The target was a DUF3783 domain-containing protein from Lachnospiraceae, possibly a single domain of it.

Target sequence: MRETVLLINFQDAKQLREIKMILLSLKIKMKTIEKKDYLQTIGCLAGMKDMEETQEIYEGEELEKEMMIFSNLRESQLEQILYRIRRNGVRKVDYKAILTDTNKDWNILQLYEELASEHEKMKKNNVQQ

Starting antibody Fv, with the heavy and light chains each numbered sequentially: VH: EVQLVESGGGLVQPGGSLRLSCAASGFESSGLYMHWVRKAPGKGLEWVARIAPITGSARYADSVKGRFTISADTSKNTAYLQMNSLRAEDTAVYYCSRLDYKPGSYRYYWGQGTLVTVSS VL: DIQMTQSPSSLSASVGDRVTITCRASQDIYNSLAWYQEKPGKAPKLLIYSASKLQSGVPSRFSGSRSGTDFTLTISSLQPEDFATYYCQQEYSTPWTFGQGTKVEIK

Co-folded model of the target and the binder:
Amino acid sequence: MRETVLLINFQDAKQLREIKMILLSLKIKMKTIEKKDYLQTIGCLAGMKDMEETQEIYEGEELEKEMMIFSNLRESQLEQILYRIRRNGVRKVDYKAILTDTNKDWNILQLYEELASEHEKMKKNNVQQ
Amino acid sequence: EVQLVESGGGLVQPGGSLRLSCAASGFESSGLYMHWVRKAPGKGLEWVARIAPITGSARYADSVKGRFTISADTSKNTAYLQMNSLRAEDTAVYYCSRLDYKPGSYRYYWGQGTLVTVSS
Amino acid sequence: DIQMTQSPSSLSASVGDRVTITCRASQDIYNSLAWYQEKPGKAPKLLIYSASKLQSGVPSRFSGSRSGTDFTLTISSLQPEDFATYYCQQEYSTPWTFGQGTKVEIK
Repeated sequence: MRETVLLINFQDAKQLREIKMILLSLKIKMKTIEKKDYLQTIGCLAGMKDMEETQEIYEGEELEKEMMIFSNLRESQLEQILYRIRRNGVRKVDYKAILTDTNKDWNILQLYEELASEHEKMKKNNVQQ
Repeated sequence: EVQLVESGGGLVQPGGSLRLSCAASGFESSGLYMHWVRKAPGKGLEWVARIAPITGSARYADSVKGRFTISADTSKNTAYLQMNSLRAEDTAVYYCSRLDYKPGSYRYYWGQGTLVTVSS
Repeated sequence: DIQMTQSPSSLSASVGDRVTITCRASQDIYNSLAWYQEKPGKAPKLLIYSASKLQSGVPSRFSGSRSGTDFTLTISSLQPEDFATYYCQQEYSTPWTFGQGTKVEIK
């Protein structure tokens, strides 16, 4: 499996350009996921073999937040991506996930809801502290 | 079996308030978006508002901005429409509609509706 | 906002007739269009989703098609229970917008 970052719903052109520049400089493959493909499994979108494709097309309302998925990265590569995003003042991406054996079978909408839920829990815990 | 049940409709005077509820059951996800749509007597269907239940992010039709507030309680799998400063033209049957996107299924489901009458 | 222009606003037909209702979107909405049937006192019933896909439990005499931004609902042989008002709806973006409806009446 090649190191790959999946990019979902980046509507801020400056933010997207800055992230792409970081990934290019680190020689990490990137793949922009189109809305029509949100019902495919994340494993399939990342290029995993033996994943079934669906003929279902998502044509509903676009997601409200951007999302990144890290596939087969070494820890040092992930650390460098996150470091350069912060160092370069790139607008923060709150919804980030690593591709795992658990979430490879989810579609984009399922992962998005999970990240949204986790992010909202983190916000509530911070307020209560 | 998925089900949506609206409640909270009734008779209210102009300038009054009502709170509608939409209770969901049988859905395998929290839903990406939940909507309120209304049908006034002698008129077509009109979209009113929608919410992303997990984040609380909401959008409203121009006709109700500033008067209606949509909210959600994911622990109760329920969404709400708080309607303030009601006017005669708000008289309608109010329906909720919720997305289901489990594998092999991608569509909105609708409840049975609840009647709101705004009259002197 | 996306405008949905539905025609006709009403039509008269007999049992057994072929009925055609059209909607045009003011911009590309791809296949993000649904057709609903409404009867007095009941919630809208989904007939067709994704422009052409038949909802489970809906009789096969109902069909939908798309050509660009033009969408068509067809009832191949009208039945007594099909006298109702029909709406198209785009769900591509908010606000959701609906055609004004087509009332199908007995001749």

All structures and all changes in binding described here were computational predictions, and none was checked by experiment.

In the first trial, heavy p.Tyr33Trp was computed to be favorable. Tyr33, in CDR-H1, had rested against target Glu61 and hydrogen-bonded to the backbone of Glu62. The tryptophan gave up that bond but stayed against Glu61, extended its contact to Glu64 and formed a hydrogen bond with target Tyr58. An indole offers a broader face than a phenol while retaining a hydrogen-bond donor, which probably suited this acidic loop of the target. The substitution entered the parent sequence, the best design so far, against which each new trial was compared.

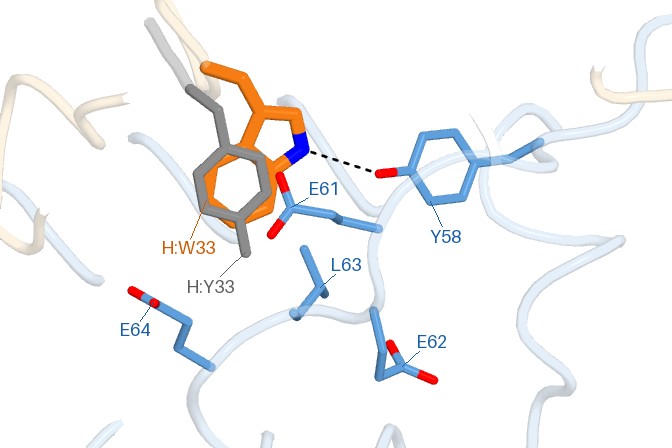
Heavy p.Tyr33Trp beside target Tyr58 and Glu61 to Glu64, with the old side chain in gray, the new one in orange and target residues in blue. Throughout, dashed lines are the polar contacts of just the one model drawn; a bond that most other predictions lack is treated as absent in the text.

The second trial combined heavy p.Ser29Arg/light p.Thr94Tyr and was computed to be essentially neutral. Both original residues had only grazed the target. In CDR-H1, Arg29 lay against target Glu113 and formed a salt bridge with Glu114, while in CDR-L3, Tyr94 both touched and hydrogen-bonded to target Glu61. Heavy Gly31 and Leu32 also gained contacts with Glu113, but Leu32 parted from target Leu63 and heavy Ile54 from Ser117. These losses, or the cost of removing water from exposed polar groups, may have offset the gains. Neither substitution was kept.

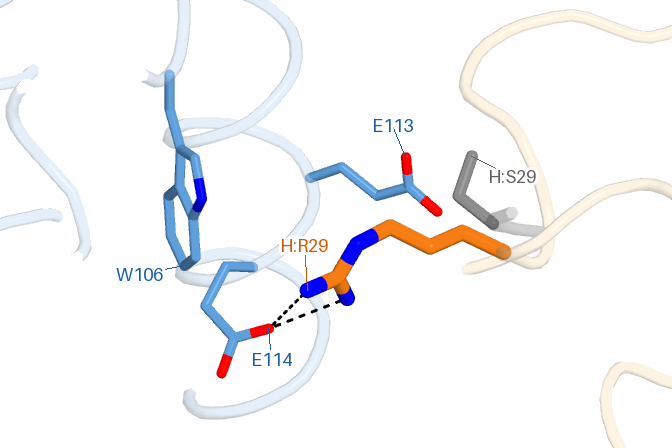
Heavy p.Ser29Arg with target Trp106, Glu113 and Glu114.

Heavy p.Ser29Asp/light p.Asn31Phe, the third trial, was computed to be strongly unfavorable. Heavy Ser29 had been at the edge of target Glu113, and the backbone of light Asn31, in CDR-L1, had hydrogen-bonded to target Glu59. The variant could not be placed reliably on the target, so its contacts were unknown. An aspartate near Glu113 might have been repelled, and a phenylalanine might have fitted poorly beside the acidic loop, but the two effects could not be separated. The parent sequence stood.

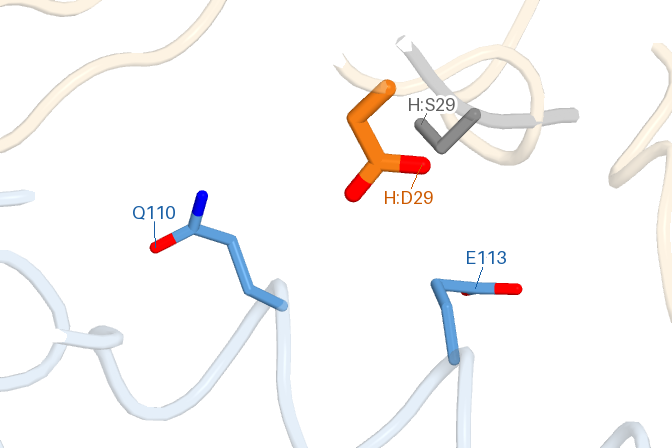
Heavy p.Ser29Asp with target Gln110 and Glu113.

For the fourth trial, heavy p.Arg50Tyr, the computed effect was also strongly unfavorable. From CDR-H2, Arg50 had formed salt bridges with both target Glu61 and Glu64, whereas the tyrosine made no lasting contact. Heavy Trp33 lost its bond to Tyr58 and its contact with Glu64 as well, and small gains elsewhere did not compensate. A guanidinium group can share its charge and hydrogen bonds between two carboxylates, and a neutral ring evidently could not replace it. Arginine was retained.

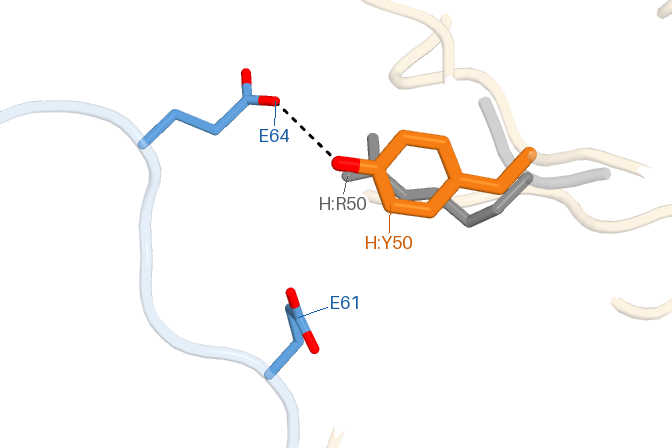
Heavy p.Arg50Tyr with target Glu61 and Glu64.

The fifth trial reversed a charge in CDR-L3 with light p.Glu91Arg, which was computed to be favorable. Glu91 had lain at the fringe of target Glu59, Gly60 and Glu61, and the arginine likewise only brushed Glu59 and Gly60 in this model. The new bonds appeared nearby, from heavy Tyr106 to the backbone of Glu59 and from light Ser50 to the same residue. Replacing a negative charge with a positive one beside several glutamates probably relieved repulsion and let the target loop settle against the antibody. Arg91 joined Trp33 in the parent sequence.

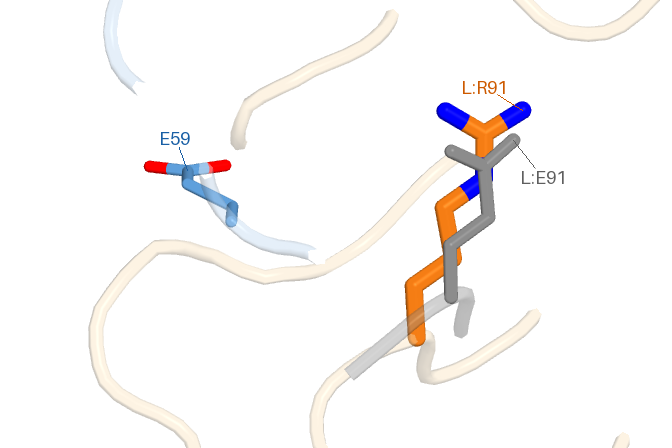
Light p.Glu91Arg with target Glu59.

In the sixth trial, heavy p.Arg50Ser/p.Tyr106Pro was computed to be highly unfavorable, and no dependable arrangement of the complex emerged. Arg50 had bridged target Glu61 and Glu64. Tyr106, in CDR-H3, had rested on target Leu39 and Tyr58, with one hydrogen bond from its own backbone to Glu56 and another to the backbone of Glu59. Serine is short and uncharged, and proline lacks both an aromatic ring and a backbone NH. Either change could have been damaging, and both were discarded.

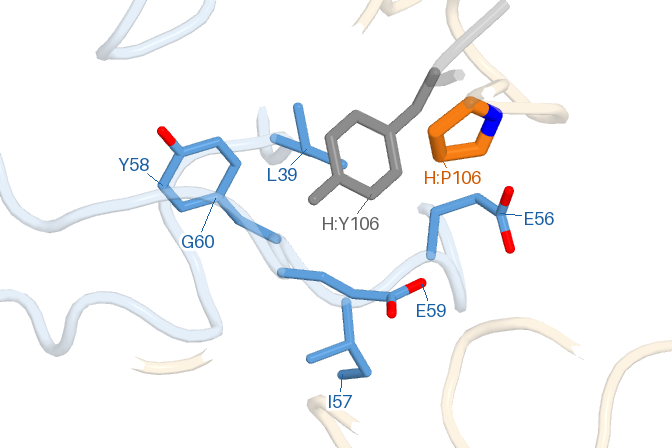
Heavy p.Tyr106Pro with target Leu39 and Glu56 to Gly60.

The seventh trial placed a large side chain in CDR-H3 with heavy p.Gly104Tyr, and the computed result was markedly unfavorable. The backbone of Gly104 had hydrogen-bonded to target Glu56. Tyr104 instead made a main-chain hydrogen bond with target Leu39 and lay against Thr41, Glu52 and Thr54. Heavy Lys102 and light Thr94 gained bonds, but heavy Trp33 lost Tyr58, Tyr101 lost Asn107 and Leu32 lost Leu63. Changes so widespread suggested that accommodating the ring had shifted the antibody on the target, at a cost greater than the new contacts repaid. Glycine stayed.

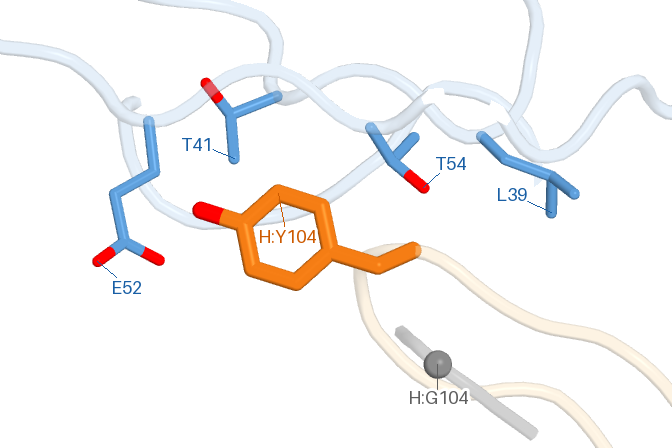
Heavy p.Gly104Tyr with target Leu39, Thr41, Glu52 and Thr54, the old binder being superimposed on the new pose.

Heavy p.Ser30Lys/p.Ile54Val was computed to be favorable in the eighth trial. Both positions faced the target helix that carries Glu113. Lys30, in CDR-H1, preserved the serine's backbone hydrogen bond to Glu113 and added a bond to target Ser117. Val54, in CDR-H2, maintained the isoleucine's contacts with Ala116 and Ser117 but no longer reached Glu113. A long, positive side chain plausibly suited this acidic helix, and a smaller branched one still covered its alanine and serine. Neither was tested alone, so the benefit belonged to the pair, and both were carried forward.

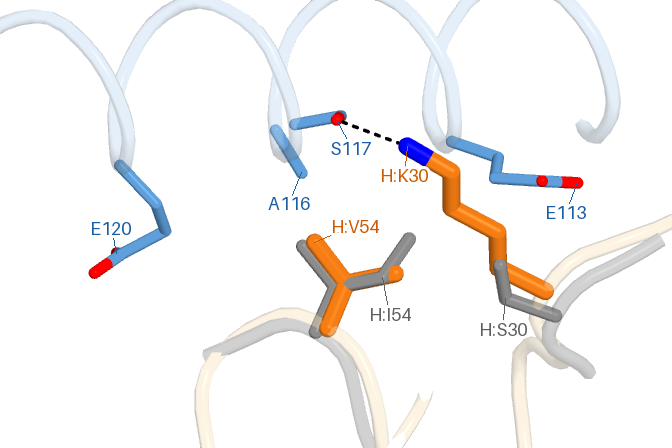
Heavy p.Ser30Lys/p.Ile54Val with target Glu113, Ala116, Ser117 and Glu120.

At the adjacent CDR-H1 position, the ninth trial introduced heavy p.Gly31Leu, computed to be strongly unfavorable. Glycine and leucine alike made only marginal contact with target Glu113, but their neighbors changed. Heavy Lys30 exchanged its bonds to Glu113 and Ser117 for a salt bridge with Glu114, and heavy Leu32 moved from Leu63 toward Glu113. Glycine permits backbone angles that are costly for leucine, so the substitution may have reshaped the loop. It was not adopted.

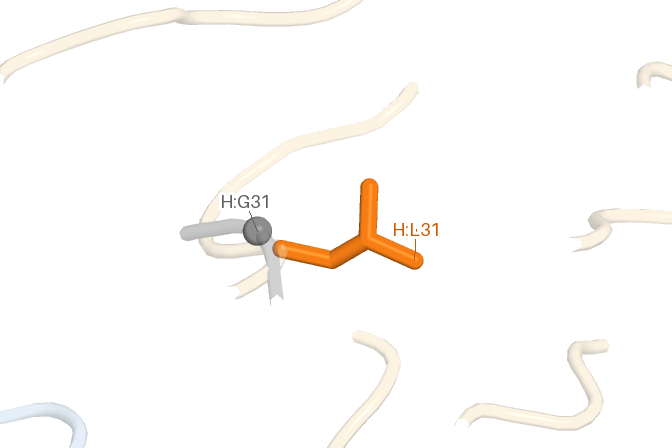
Heavy p.Gly31Leu, with no target residue near enough to be drawn.

The tenth trial, light p.Asn31Ser, was computed to make no appreciable difference. In the current parent sequence this CDR-L1 asparagine only skirted target Glu59, and serine did the same. Exchanging one small polar residue for another at the rim apparently mattered little, and asparagine remained.

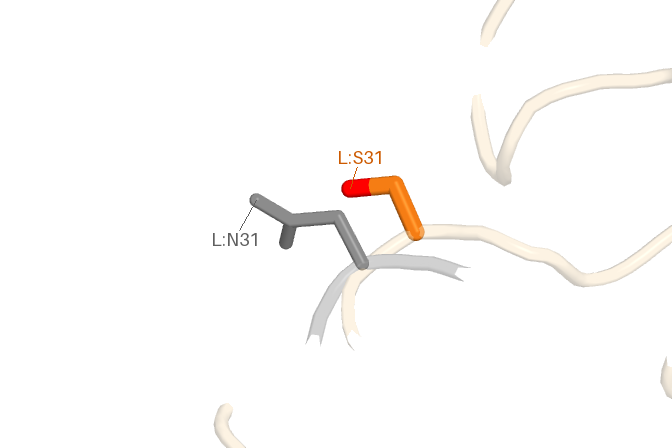
Light p.Asn31Ser, with no target residue within drawing range.

Heavy p.Tyr101Leu, in the eleventh trial, was computed to be unfavorable. Tyr101 of CDR-H3 had lain on target Leu109 and Gln110, hydrogen-bonded to Glu113 and reached Asn107 through its backbone. Leucine preserved the packing but neither hydrogen bond. Further along the loop, heavy Gly104 and Tyr106 lost their bonds to Glu56 and Glu59. The position seemed to need more than hydrophobic bulk, since tyrosine could both cover the helix and present a hydroxyl to a carboxylate. The parent sequence was unchanged.

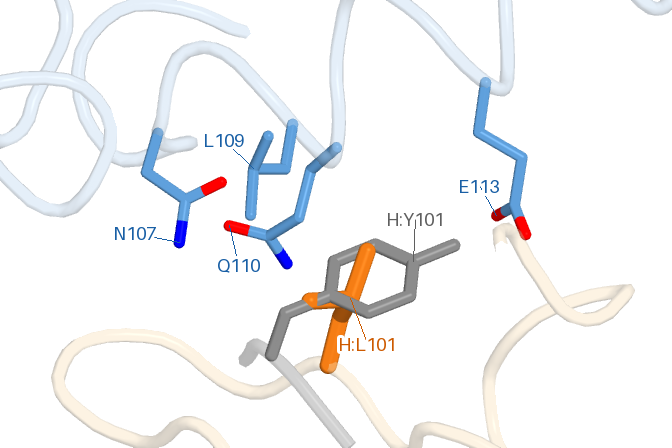
Heavy p.Tyr101Leu with target Asn107, Leu109, Gln110 and Glu113.

An unfavorable effect was computed for heavy p.Leu32Phe in the twelfth trial. Leu32, in CDR-H1, had nestled against a hydrophobic patch formed by target Leu63, Leu109 and Tyr112. Phenylalanine kept all three partners and added both packing and a backbone hydrogen bond with Glu113. Heavy Val54 also reached Glu113, while heavy Gly104 lost its bond to Glu56. These contacts did not readily explain the decline, although the larger, rigid ring may have fitted the patch less comfortably. Leucine was kept.

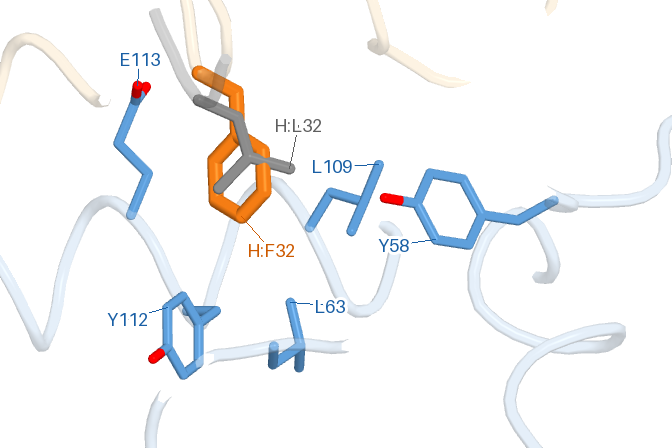
Heavy p.Leu32Phe with target Tyr58, Leu63, Leu109, Tyr112 and Glu113.

The thirteenth trial paired heavy p.Ser29Val/p.Arg50Lys and was computed to be very unfavorable. Val29 lost the serine's faint contact with target Glu113. Lys50 conserved the positive charge and a salt bridge with Glu61 but did not engage Glu64. In addition, heavy Arg59 lost its salt bridge with Glu61, Trp33 its bond to Tyr58 and Gly104 its bond to Glu56. This suggested that the forked geometry of arginine mattered along with its charge, though a contribution from the valine could not be excluded. Both substitutions were dropped.

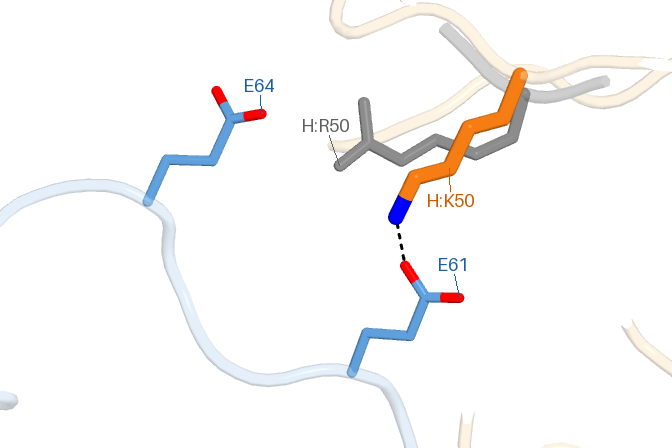
Heavy p.Arg50Lys with target Glu61 and Glu64.

In the fourteenth trial, light p.Leu33Val was computed to be about neutral. Leu33 of CDR-L1 had scarcely reached target Glu59, and the shorter valine made no persistent contact. The bond between heavy Gly104 and target Glu56 disappeared here too, which implied that its loss alone was a weak explanation for the declines seen in other trials. The parent sequence kept its leucine.

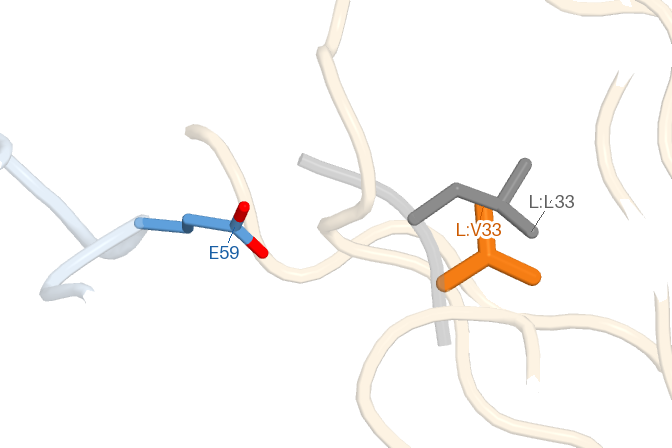
Light p.Leu33Val with target Glu59.

The fifteenth trial, heavy p.Arg50Tyr/p.Ser105Arg, was computed to be strongly unfavorable and yielded no trustworthy model of the complex. Arg50 had again been paired with target Glu61 and Glu64, while Ser105 of CDR-H3 had been just within reach of Glu56. Tyrosine at position 50 had already been heavily penalized alone, and a new arginine near a different glutamate did not rescue it. The separate effect of Arg105 remained unknown, and the pair was rejected.

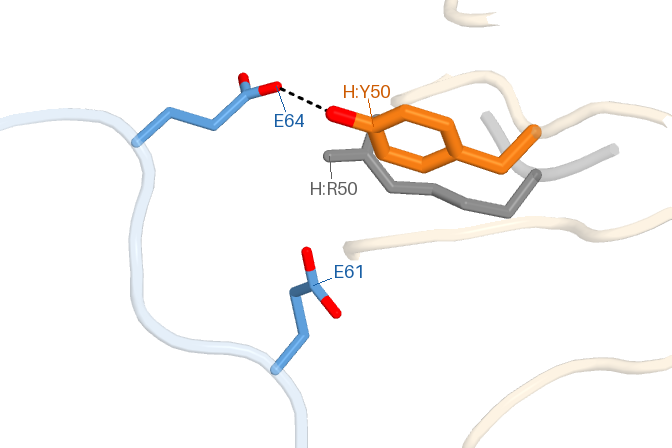
Heavy p.Arg50Tyr with target Glu61 and Glu64.

The best design overall therefore carried heavy p.Ser30Lys/p.Tyr33Trp/p.Ile54Val and light p.Glu91Arg. Together these were computed to be highly favorable relative to the starting antibody, and the interface was predicted with confidence. In the model of this design, light Arg91 formed a salt bridge with target Glu59, and heavy Trp33 also touched Leu63.

Final sequences: VH: EVQLVESGGGLVQPGGSLRLSCAASGFESKGLWMHWVRKAPGKGLEWVARIAPVTGSARYADSVKGRFTISADTSKNTAYLQMNSLRAEDTAVYYCSRLDYKPGSYRYYWGQGTLVTVSS VL: DIQMTQSPSSLSASVGDRVTITCRASQDIYNSLAWYQEKPGKAPKLLIYSASKLQSGVPSRFSGSRSGTDFTLTISSLQPEDFATYYCQQRYSTPWTFGQGTKVEIK

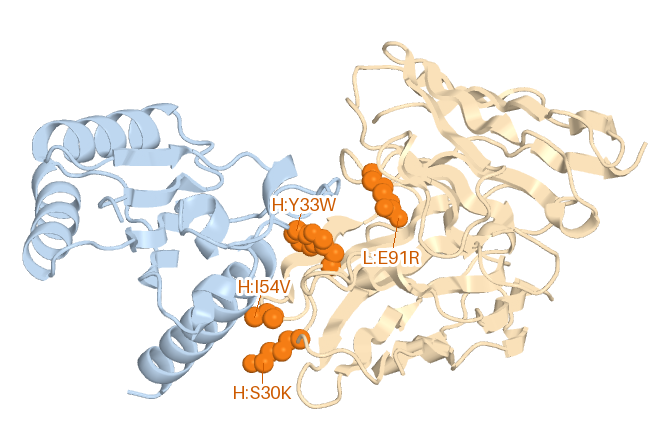
The whole final complex, with the target in pale blue, the binder in pale orange and side chains that differ from the start as orange spheres.

The predictions favored a binder that met the target's acidic loop, from Glu56 to Glu64, with positive charges and aromatic hydrogen-bond donors. Heavy Arg50 appeared central, bridging Glu61 and Glu64, and every variant lacking it fared far worse. Around it, the preferred residues were tryptophan at heavy 33 and arginine at light 91, with heavy Arg59 pairing with Glu61 and heavy Tyr106 covering Leu39 and Tyr58. Along the target helix, the models favored leucine at heavy 32 for the hydrophobic patch, tyrosine at heavy 101 for its packing and its bond to Glu113, and the combination of heavy Lys30 and Val54 near Ser117.

The predictions argued against a negative charge at light 91, a phenylalanine at heavy 32 and bulky replacements for heavy Gly31 or Gly104. Conservative changes at light 31 and 33 were tolerated without benefit. Additional contacts alone did not ensure better predicted binding, and the favorable substitutions were those that complemented the target's charge and shape while leaving the main anchors in place.